# Side-chain replacements in a nanobody against a bacterial DUF1499 protein

An arginine on a strand of the target, a bacterial DUF1499 domain-containing protein, places a positive charge beside a stretch of accessible backbone. The starting binder, a 122-residue nanobody, is modelled against this strand and a neighbouring helix. All structures and binding effects described here are inferred by computation, not measured.

Target sequence: MRTRRLPDCPRTPNCVSSQASDPRQHVPPLELTGPTEGAMNRVSKIVLSLPGARLVSATDTYLHARVSTRWLRFVDDLELLLDPEAGLIHVRSASRVGRWDLGANRRRVETLRRKLEV

Starting nanobody: QVQLVESGGGSVQAGGSLRLSCAASGSLSSFNIVGWYRQAPGKQRELVAAIIDRRFKLYADFVKGRFTISRDNAKNTVYLQMNSLKPEDTAVYYCKAQKDEAVDYYDDYDYWGQGTQVTVSS

Predicted complex (target, then binder):
Amino acid sequence: MRTRRLPDCPRTPNCVSSQASDPRQHVPPLELTGPTEGAMNRVSKIVLSLPGARLVSATDTYLHARVSTRWLRFVDDLELLLDPEAGLIHVRSASRVGRWDLGANRRRVETLRRKLEV
Amino acid sequence: QVQLVESGGGSVQAGGSLRLSCAASGSLSSFNIVGWYRQAPGKQRELVAAIIDRRFKLYADFVKGRFTISRDNAKNTVYLQMNSLKPEDTAVYYCKAQKDEAVDYYDDYDYWGQGTQVTVSS
């Protein structure tokens, strides 16, 4: 399960996932555009372009990054799981502390969606 | 604490090859990301190549298949084989090691070497 499904969101409002059944936590998966070969390499570079992002773990199909704000040092976990057969990237973005994220995790997913279109 | 020492830099003509080594004073087994960065004069330090979780390799776009990162666990050493070198590759090359432990207040999760100069003449 470690690399085939992303962890479930907790019941807090500071987590979004493309695999969440709760609509308040659900986001559409990202689209995997371009060739499957080298996809994670391209995805990793886009994730690292996010301010405060650093890689934690990666395989050909799974990526874990942490994204922090320089002002408050809050840290969010960003996890991606490539599904080449479906042409999709499943995503989970969740805050490590607190209960509220002021929409930051959903906004981060939308930022990734835009960057991946290019 | 770990100390990283780079070696293998030097001067080479365009089209030549160099092999950089990064020897660690302690075990690299607790580091999930090891890699190479470079900094040319007047530019920001940039990623060249990294090994993540011992097997996933990430390369910068400018590498274009010319460099290969590898790791020798027995020798506690990370290598960067650089082929088809160009004058644009001239920079100080730094080894970096990063732990995968939980975040705390410390900035010391990243360990850097002192750097080794690579100069590629045309």

Numbering runs sequentially along each chain rather than following an antibody scheme. Target residues are labelled as such, and all others belong to the binder.

At the start, the arginine, target R54, forms a salt bridge with D110 of CDR3. N32, D53 and Q98 hydrogen-bond to the backbone of target V56, A58 and L55, respectively, while F56 and L58 of CDR2 rest against the helix. Each design modifies the incumbent, the best design so far.

## 1. D53G, Q98R and V103G

Next to the incumbent, the D53G/Q98R/V103G variant is predicted to bind the target worse. D53 of CDR2 originally hydrogen-bonds to target S57 and A58, and Q98 of CDR3 to target L55, while V103 has no stable partner. The variant cannot be placed reliably, so its contacts are unknown. An arginine at position 98 might be repelled by target R54, but the three effects cannot be separated. The starting design stays.

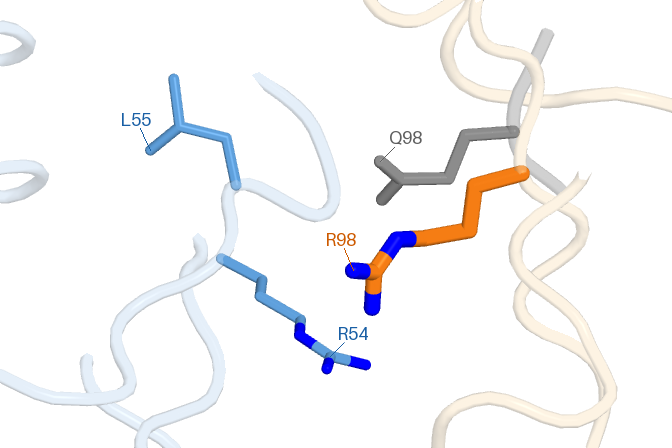
Q98R is shown near target R54 and L55, with the old side chain in gray, the new one in orange and target residues in blue. In every panel, a dashed line is a polar contact in that particular model; some don't hold up in repeat predictions, and the text doesn't count them.

## 2. Q98E and Y109K

The Q98E/Y109K variant's predicted affinity probably sinks below the incumbent's. Y109 has no persistent contact to lose, whereas Q98 bonds to the backbone of target L55. Glutamate keeps the shape of glutamine but lacks its hydrogen-bond donor, a possible cause of the decline. No dependable complex emerges to test that reading, and both replacements are dropped.

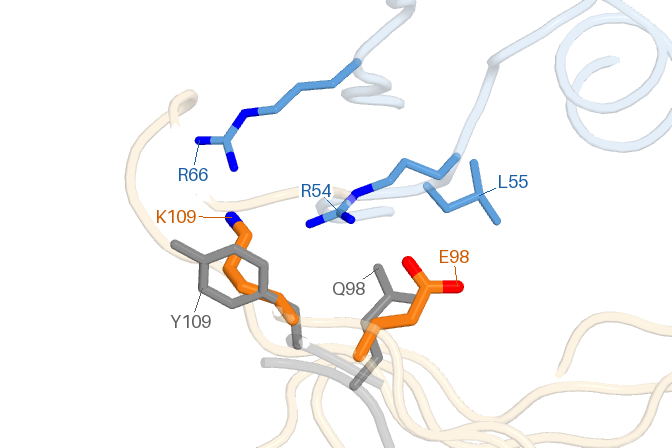
Q98E and Y109K are shown with target R54, L55 and R66.

## 3. A102G and D108A

A102G and D108A, when placed in the incumbent, favorably shift computed binding. A102 only grazes target R66 and R96, but G102 makes a backbone hydrogen bond to target R66, perhaps because glycine lets CDR3 bend more freely. Position 108 goes from no stable contact to a light touch on target R54. Neither replacement can take sole credit, and both are carried forward.

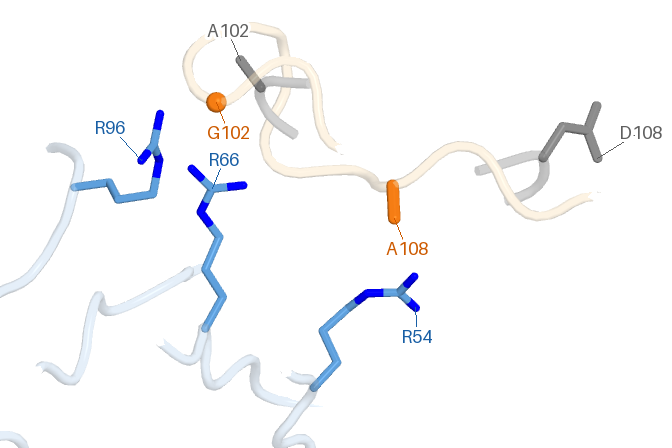
A102G and D108A are shown with target R54, R66 and R96.

## 4. Q98E and Y105L

As a variant of the incumbent, Q98E/Y105L is predicted to be a much weaker binder. Q98 lies against target R54 and bonds to the backbone of target L55, while the Y105 ring rests on target R73. The variant has no trustworthy placement and is discarded. A second decline with Q98E casts suspicion on the glutamate, although losing the ring may contribute.

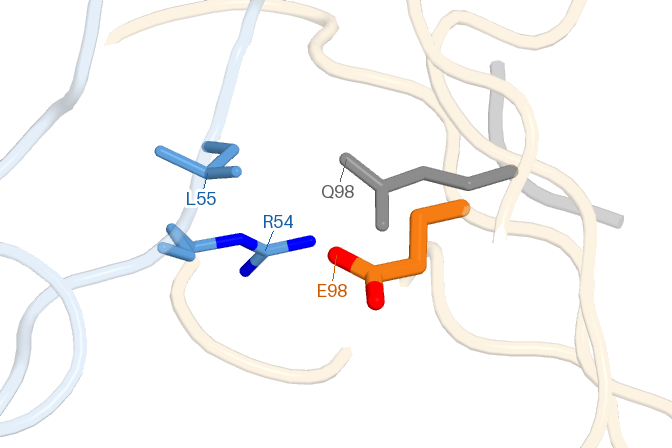
Q98E is shown beside target R54 and L55.

## 5. D100E and Y106R

Our model suggests that D100E with Y106R does not appreciably affect recognition of the target. D100 contacts target V56 and forms a salt bridge with target R66; the longer glutamate bridges to both target R54 and R66. Meanwhile, position 106 loses its faint contact with target R73. Either acid appears to suit these arginines, though opposing effects could be cancelling. The incumbent stays.

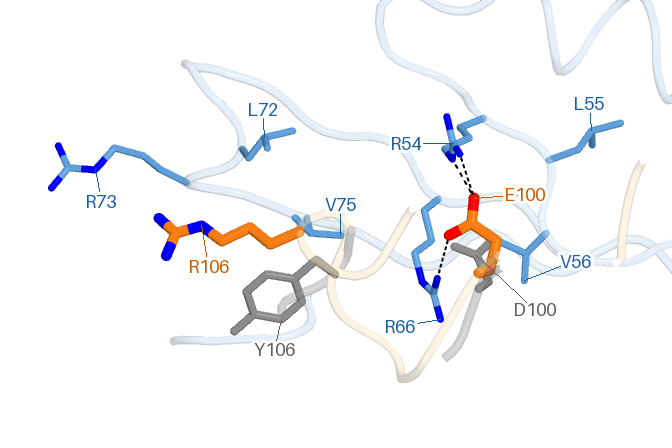
D100E and Y106R are shown with target residues including R54, V56, R66 and R73.

## 6. I33L and V103G

Next to the incumbent, the I33L/V103G variant binds the target better in the model. In CDR1, leucine gives up the contact that I33 makes with target L55. G103 keeps the backbone hydrogen bond that valine makes to target R96, and Y106 gains a hydrogen bond to target R54. A more pliable CDR3 may outweigh the lost packing, but neither replacement is tested alone. Both are kept.

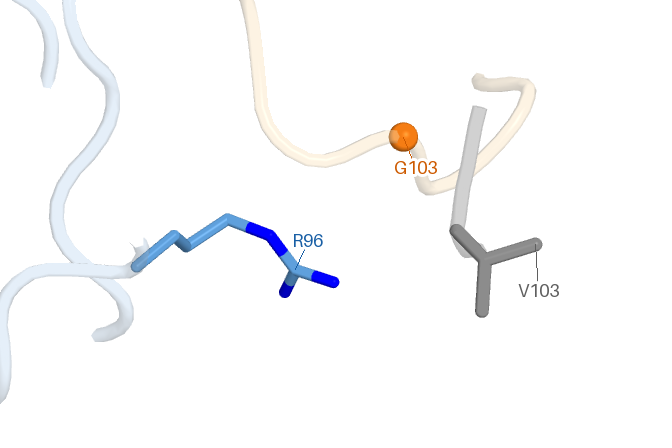
V103G is shown beside target R96.

## 7. D53W and K57E

The D53W/K57E variant's computed affinity probably falls far below the incumbent's. D53 fits against target S57 and hydrogen-bonds to it and to the backbone of target A58, whereas K57 only brushes target N41. Tryptophan may be too bulky this close to the strand, and the charge reversal may also matter. With no reliable complex, the cause stays open. Neither is kept.

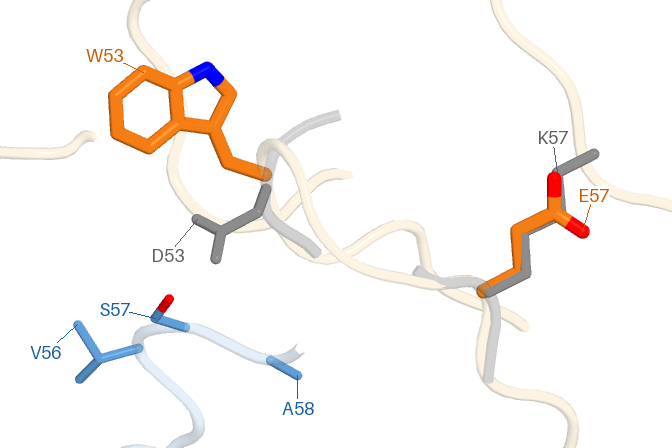
D53W and K57E are shown with target V56, S57 and A58, with the variant laid onto the earlier design's pose.

## 8. L58G, Y59Q and Q98M

Placing L58G, Y59Q and Q98M in the incumbent shifts predicted binding very unfavorably. L58 covers target N41, S44 and K45 on the helix, the Y59 backbone bonds to target K45, and Q98 bonds to target R54 and L55. Glycine removes the side chain facing the helix and methionine removes the polar amide, so two regions plausibly suffer together. The variant finds no convincing binding mode and is dropped.

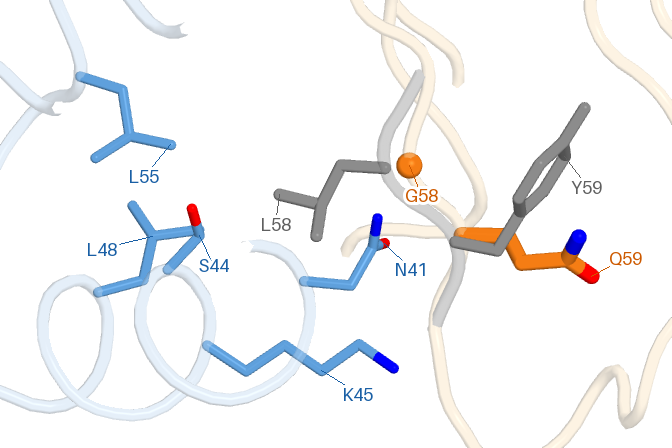
L58G and Y59Q, superimposed on the earlier design's pose, are shown with target N41, S44, K45, L48 and L55.

## 9. G102Y and D107I

As a variant of the incumbent, G102Y/D107I is expected to be about as effective a binder. The G102 backbone hydrogen bond, now to target R96, gives way to glancing tyrosine contacts with target R66 and R96. Position 107 loses its light touch on target R66. Nearby, D100 and Y106 lose packing against target R66 and R54, respectively, but a new salt bridge from D100 to target R54 may compensate. The incumbent stays.

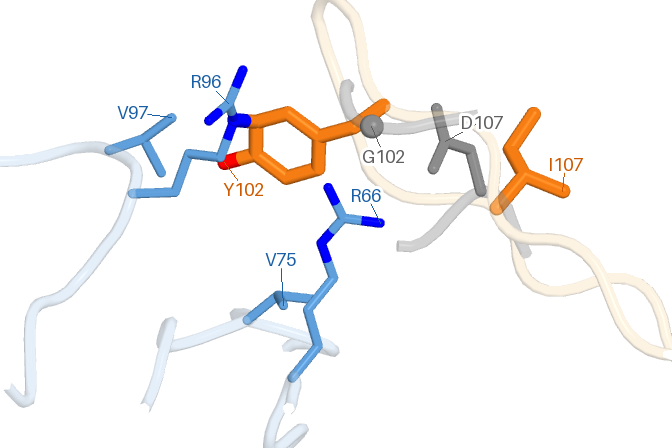
G102Y and D107I are shown with target R66, V75, R96 and V97.

## 10. A108Q

Our model suggests that A108Q leaves recognition of the target essentially unchanged. A108 sits against target R54, whereas glutamine finds no lasting partner, and Y106 loses its hydrogen bond to the same arginine. Neither interaction therefore seems decisive. Alanine is retained.

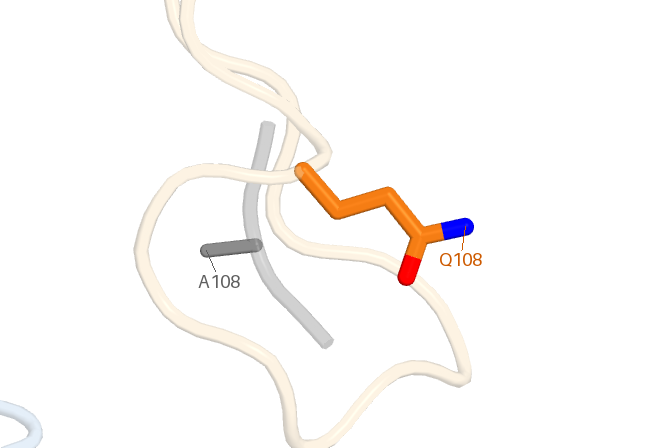
A108Q is shown with the old binder laid onto the new pose and no target residue close enough to draw.

## 11. Y59W, D100Q and Y106Q

Next to the incumbent, the Y59W/D100Q/Y106Q variant is predicted to bind far worse. Neutral Q100 loses the salt bridge to target R66. Q106 merely skims that arginine, in place of tyrosine's contacts with target R54 and V75, and the backbone bond from position 59 moves from target K45 to N41.

The whole binder shifts: L33, Y37 and L47 gain contacts, while N32, I52 and D53 lose interactions with target V56 and S57. Removing an acid from a basic patch is a plausible contributor, though it is not isolated. The design is discarded.

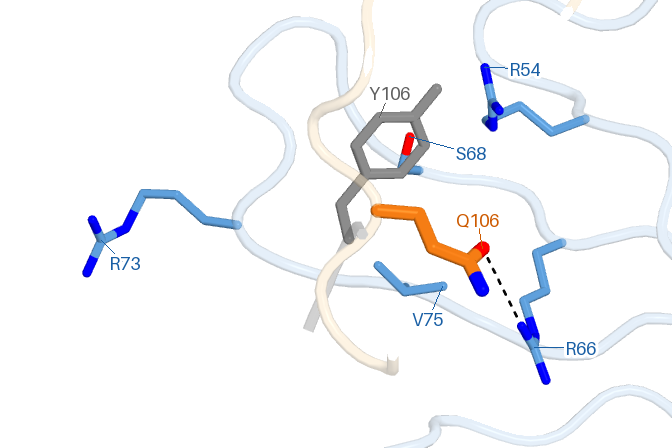
Y106Q is shown with target R54, R66, S68, R73 and V75.

## 12. G102T and D107G

The G102T/D107G variant's modelled affinity probably drops below the incumbent's. Neither new residue holds a contact, so the backbone bond to target R96 and the light touch on target R66 disappear. D100 also loses packing against target R66, and Y106 disengages from target R54. Design 9 tolerates similar losses, so the absence of a compensating salt bridge may explain the difference. Neither replacement is kept.

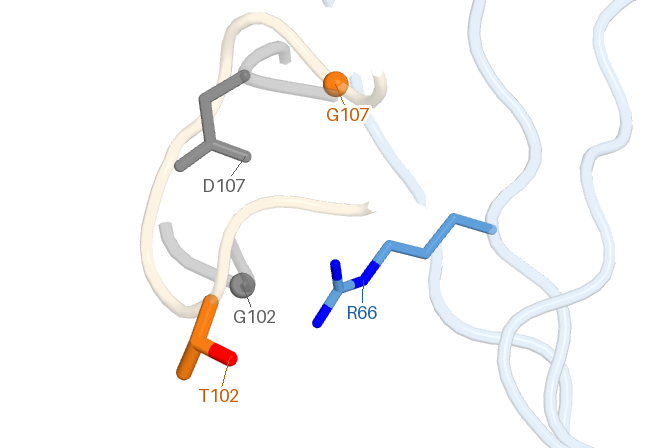
G102T and D107G are shown with target R66.

## 13. D53G, E101S and Y106G

D53G, E101S and Y106G, when placed in the incumbent, favorably shift predicted binding. G53 gives up aspartate's hydrogen bonds and only grazes target V56 and S57, while S101 loses a marginal contact with target R66. G106 replaces tyrosine's interactions with target R54 and V75 by a backbone bond to the arginine.

The salt bridge to target R54 passes from D110 to D100, and Q98 loses its bond to target L55. K96 no longer sits close to target R54, which may relieve repulsion, but the contacts do not fully explain the gain. All three replacements are carried forward, and the result suggests that D53G need not be the cause of the decline in design 1.

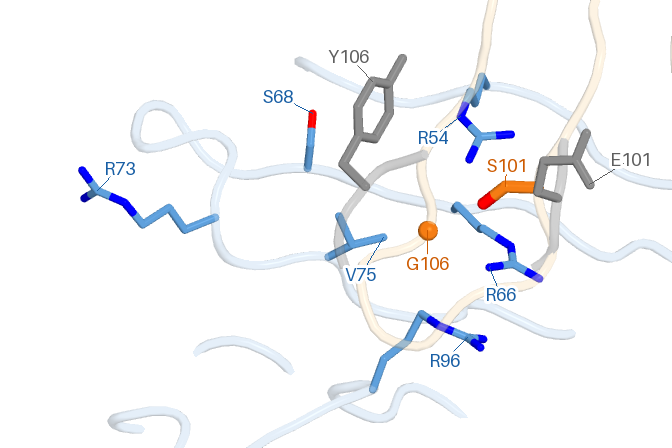
Y106G and E101S are shown with target R54, R66, S68, R73, V75 and R96.

## 14. Y105F

As a variant of the incumbent, Y105F is predicted to be a roughly equal binder. Both rings make only slight contact with target R73 and V75, so the hydroxyl appears to add little here. Tyrosine stays.

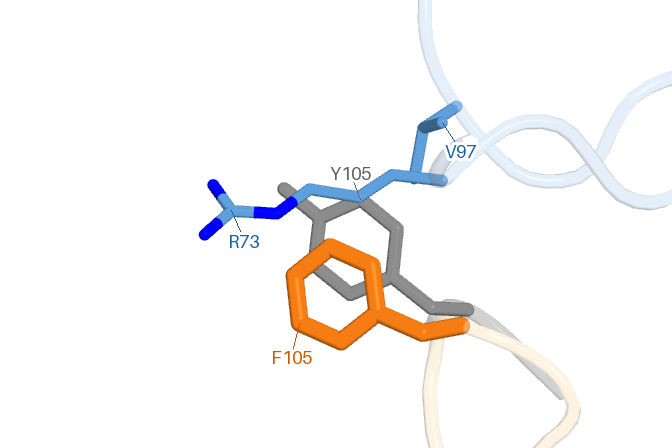
Y105F is shown with target R73 and V97.

## 15. L33E

Our model suggests that L33E enhances recognition of the target. Neither leucine nor glutamate holds a steady contact, so the benefit seems indirect. Y59 gains a backbone bond to target N41, D104 a salt bridge to target R96, and Y105 packing against target F74. In exchange, F56 leaves target N41 and G106 loses its bond to target R54. Added negative charge may suit this arginine-rich site, or the loops may settle differently. The replacement is kept.

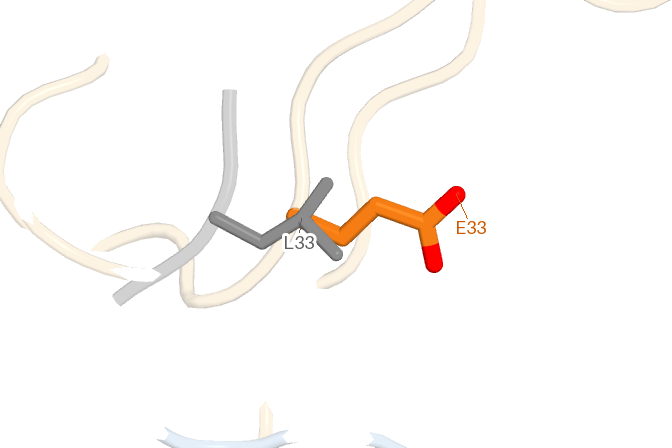
L33E is shown with no target residue near enough to draw.

## 16. I52P and G103S

Next to the incumbent, the I52P/G103S variant is computed to bind far worse. I52 lies against target L55 and S57; proline keeps only the former contact and adds a main-chain hydrogen bond with target A58. S103 preserves the backbone bond to target R96. N32 trades packing for a hydrogen bond, F56 and G106 regain contacts, and D100 and Y105 lose packing against target R66 and F74. These mixed changes do not explain so large a decline, although both replacements restrict the backbone and could strain the loops. The incumbent stays.

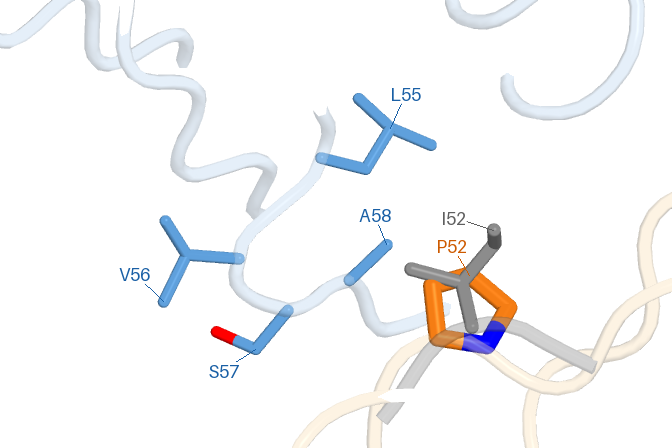
I52P is shown with target L55, V56, S57 and A58.

## The resulting design and what the target favors

Design 15 is the best overall and is predicted to bind far better than the start. Relative to that sequence, it carries I33E, D53G, E101S, A102G, V103G, Y106G and D108A, and its interface is modelled with confidence.

Final nanobody: QVQLVESGGGSVQAGGSLRLSCAASGSLSSFNEVGWYRQAPGKQRELVAAIIGRRFKLYADFVKGRFTISRDNAKNTVYLQMNSLKPEDTAVYYCKAQKDSGGDYGDAYDYWGQGTQVTVSS

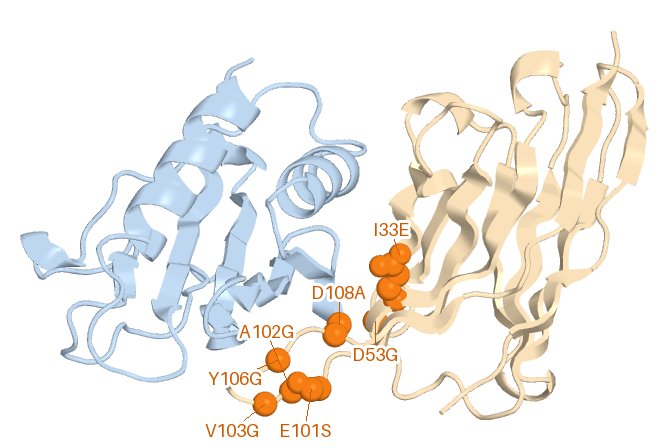
The final complex is shown with the target in pale blue, the binder in pale orange and side chains that differ from the start as orange spheres.

Along the strand and helix, the predictions favor hydrophobic CDR2 side chains: I52 on target L55 and S57, F56 on target M40, A58 and T59, and L58 on target N41, S44 and K45. Polar contacts border them. N32 bonds to the backbone of target L55, the backbones of K57 and Y59 bond to the helix, and framework D61 pairs with target K45.

Around the arginines, the predictions favor acids in a glycine-rich CDR3. D100 pairs with target R54 and R66, and D104 with target R96. The G103 backbone also reaches target R96, G106 and D107 bond to target S68, and Y105 and A108 rest on target F74 and R54, respectively. Glutamate at position 33 helps predicted binding without a direct contact.

The predictions argue against replacing Q98, putting proline at 52 or tryptophan at 53, stripping the side chain from L58, and neutralizing D100. Each warning comes from combined replacements and remains tentative. The most consistent concerns Q98: every design that alters it is predicted to bind worse, even though it holds no steady contact in the final complex.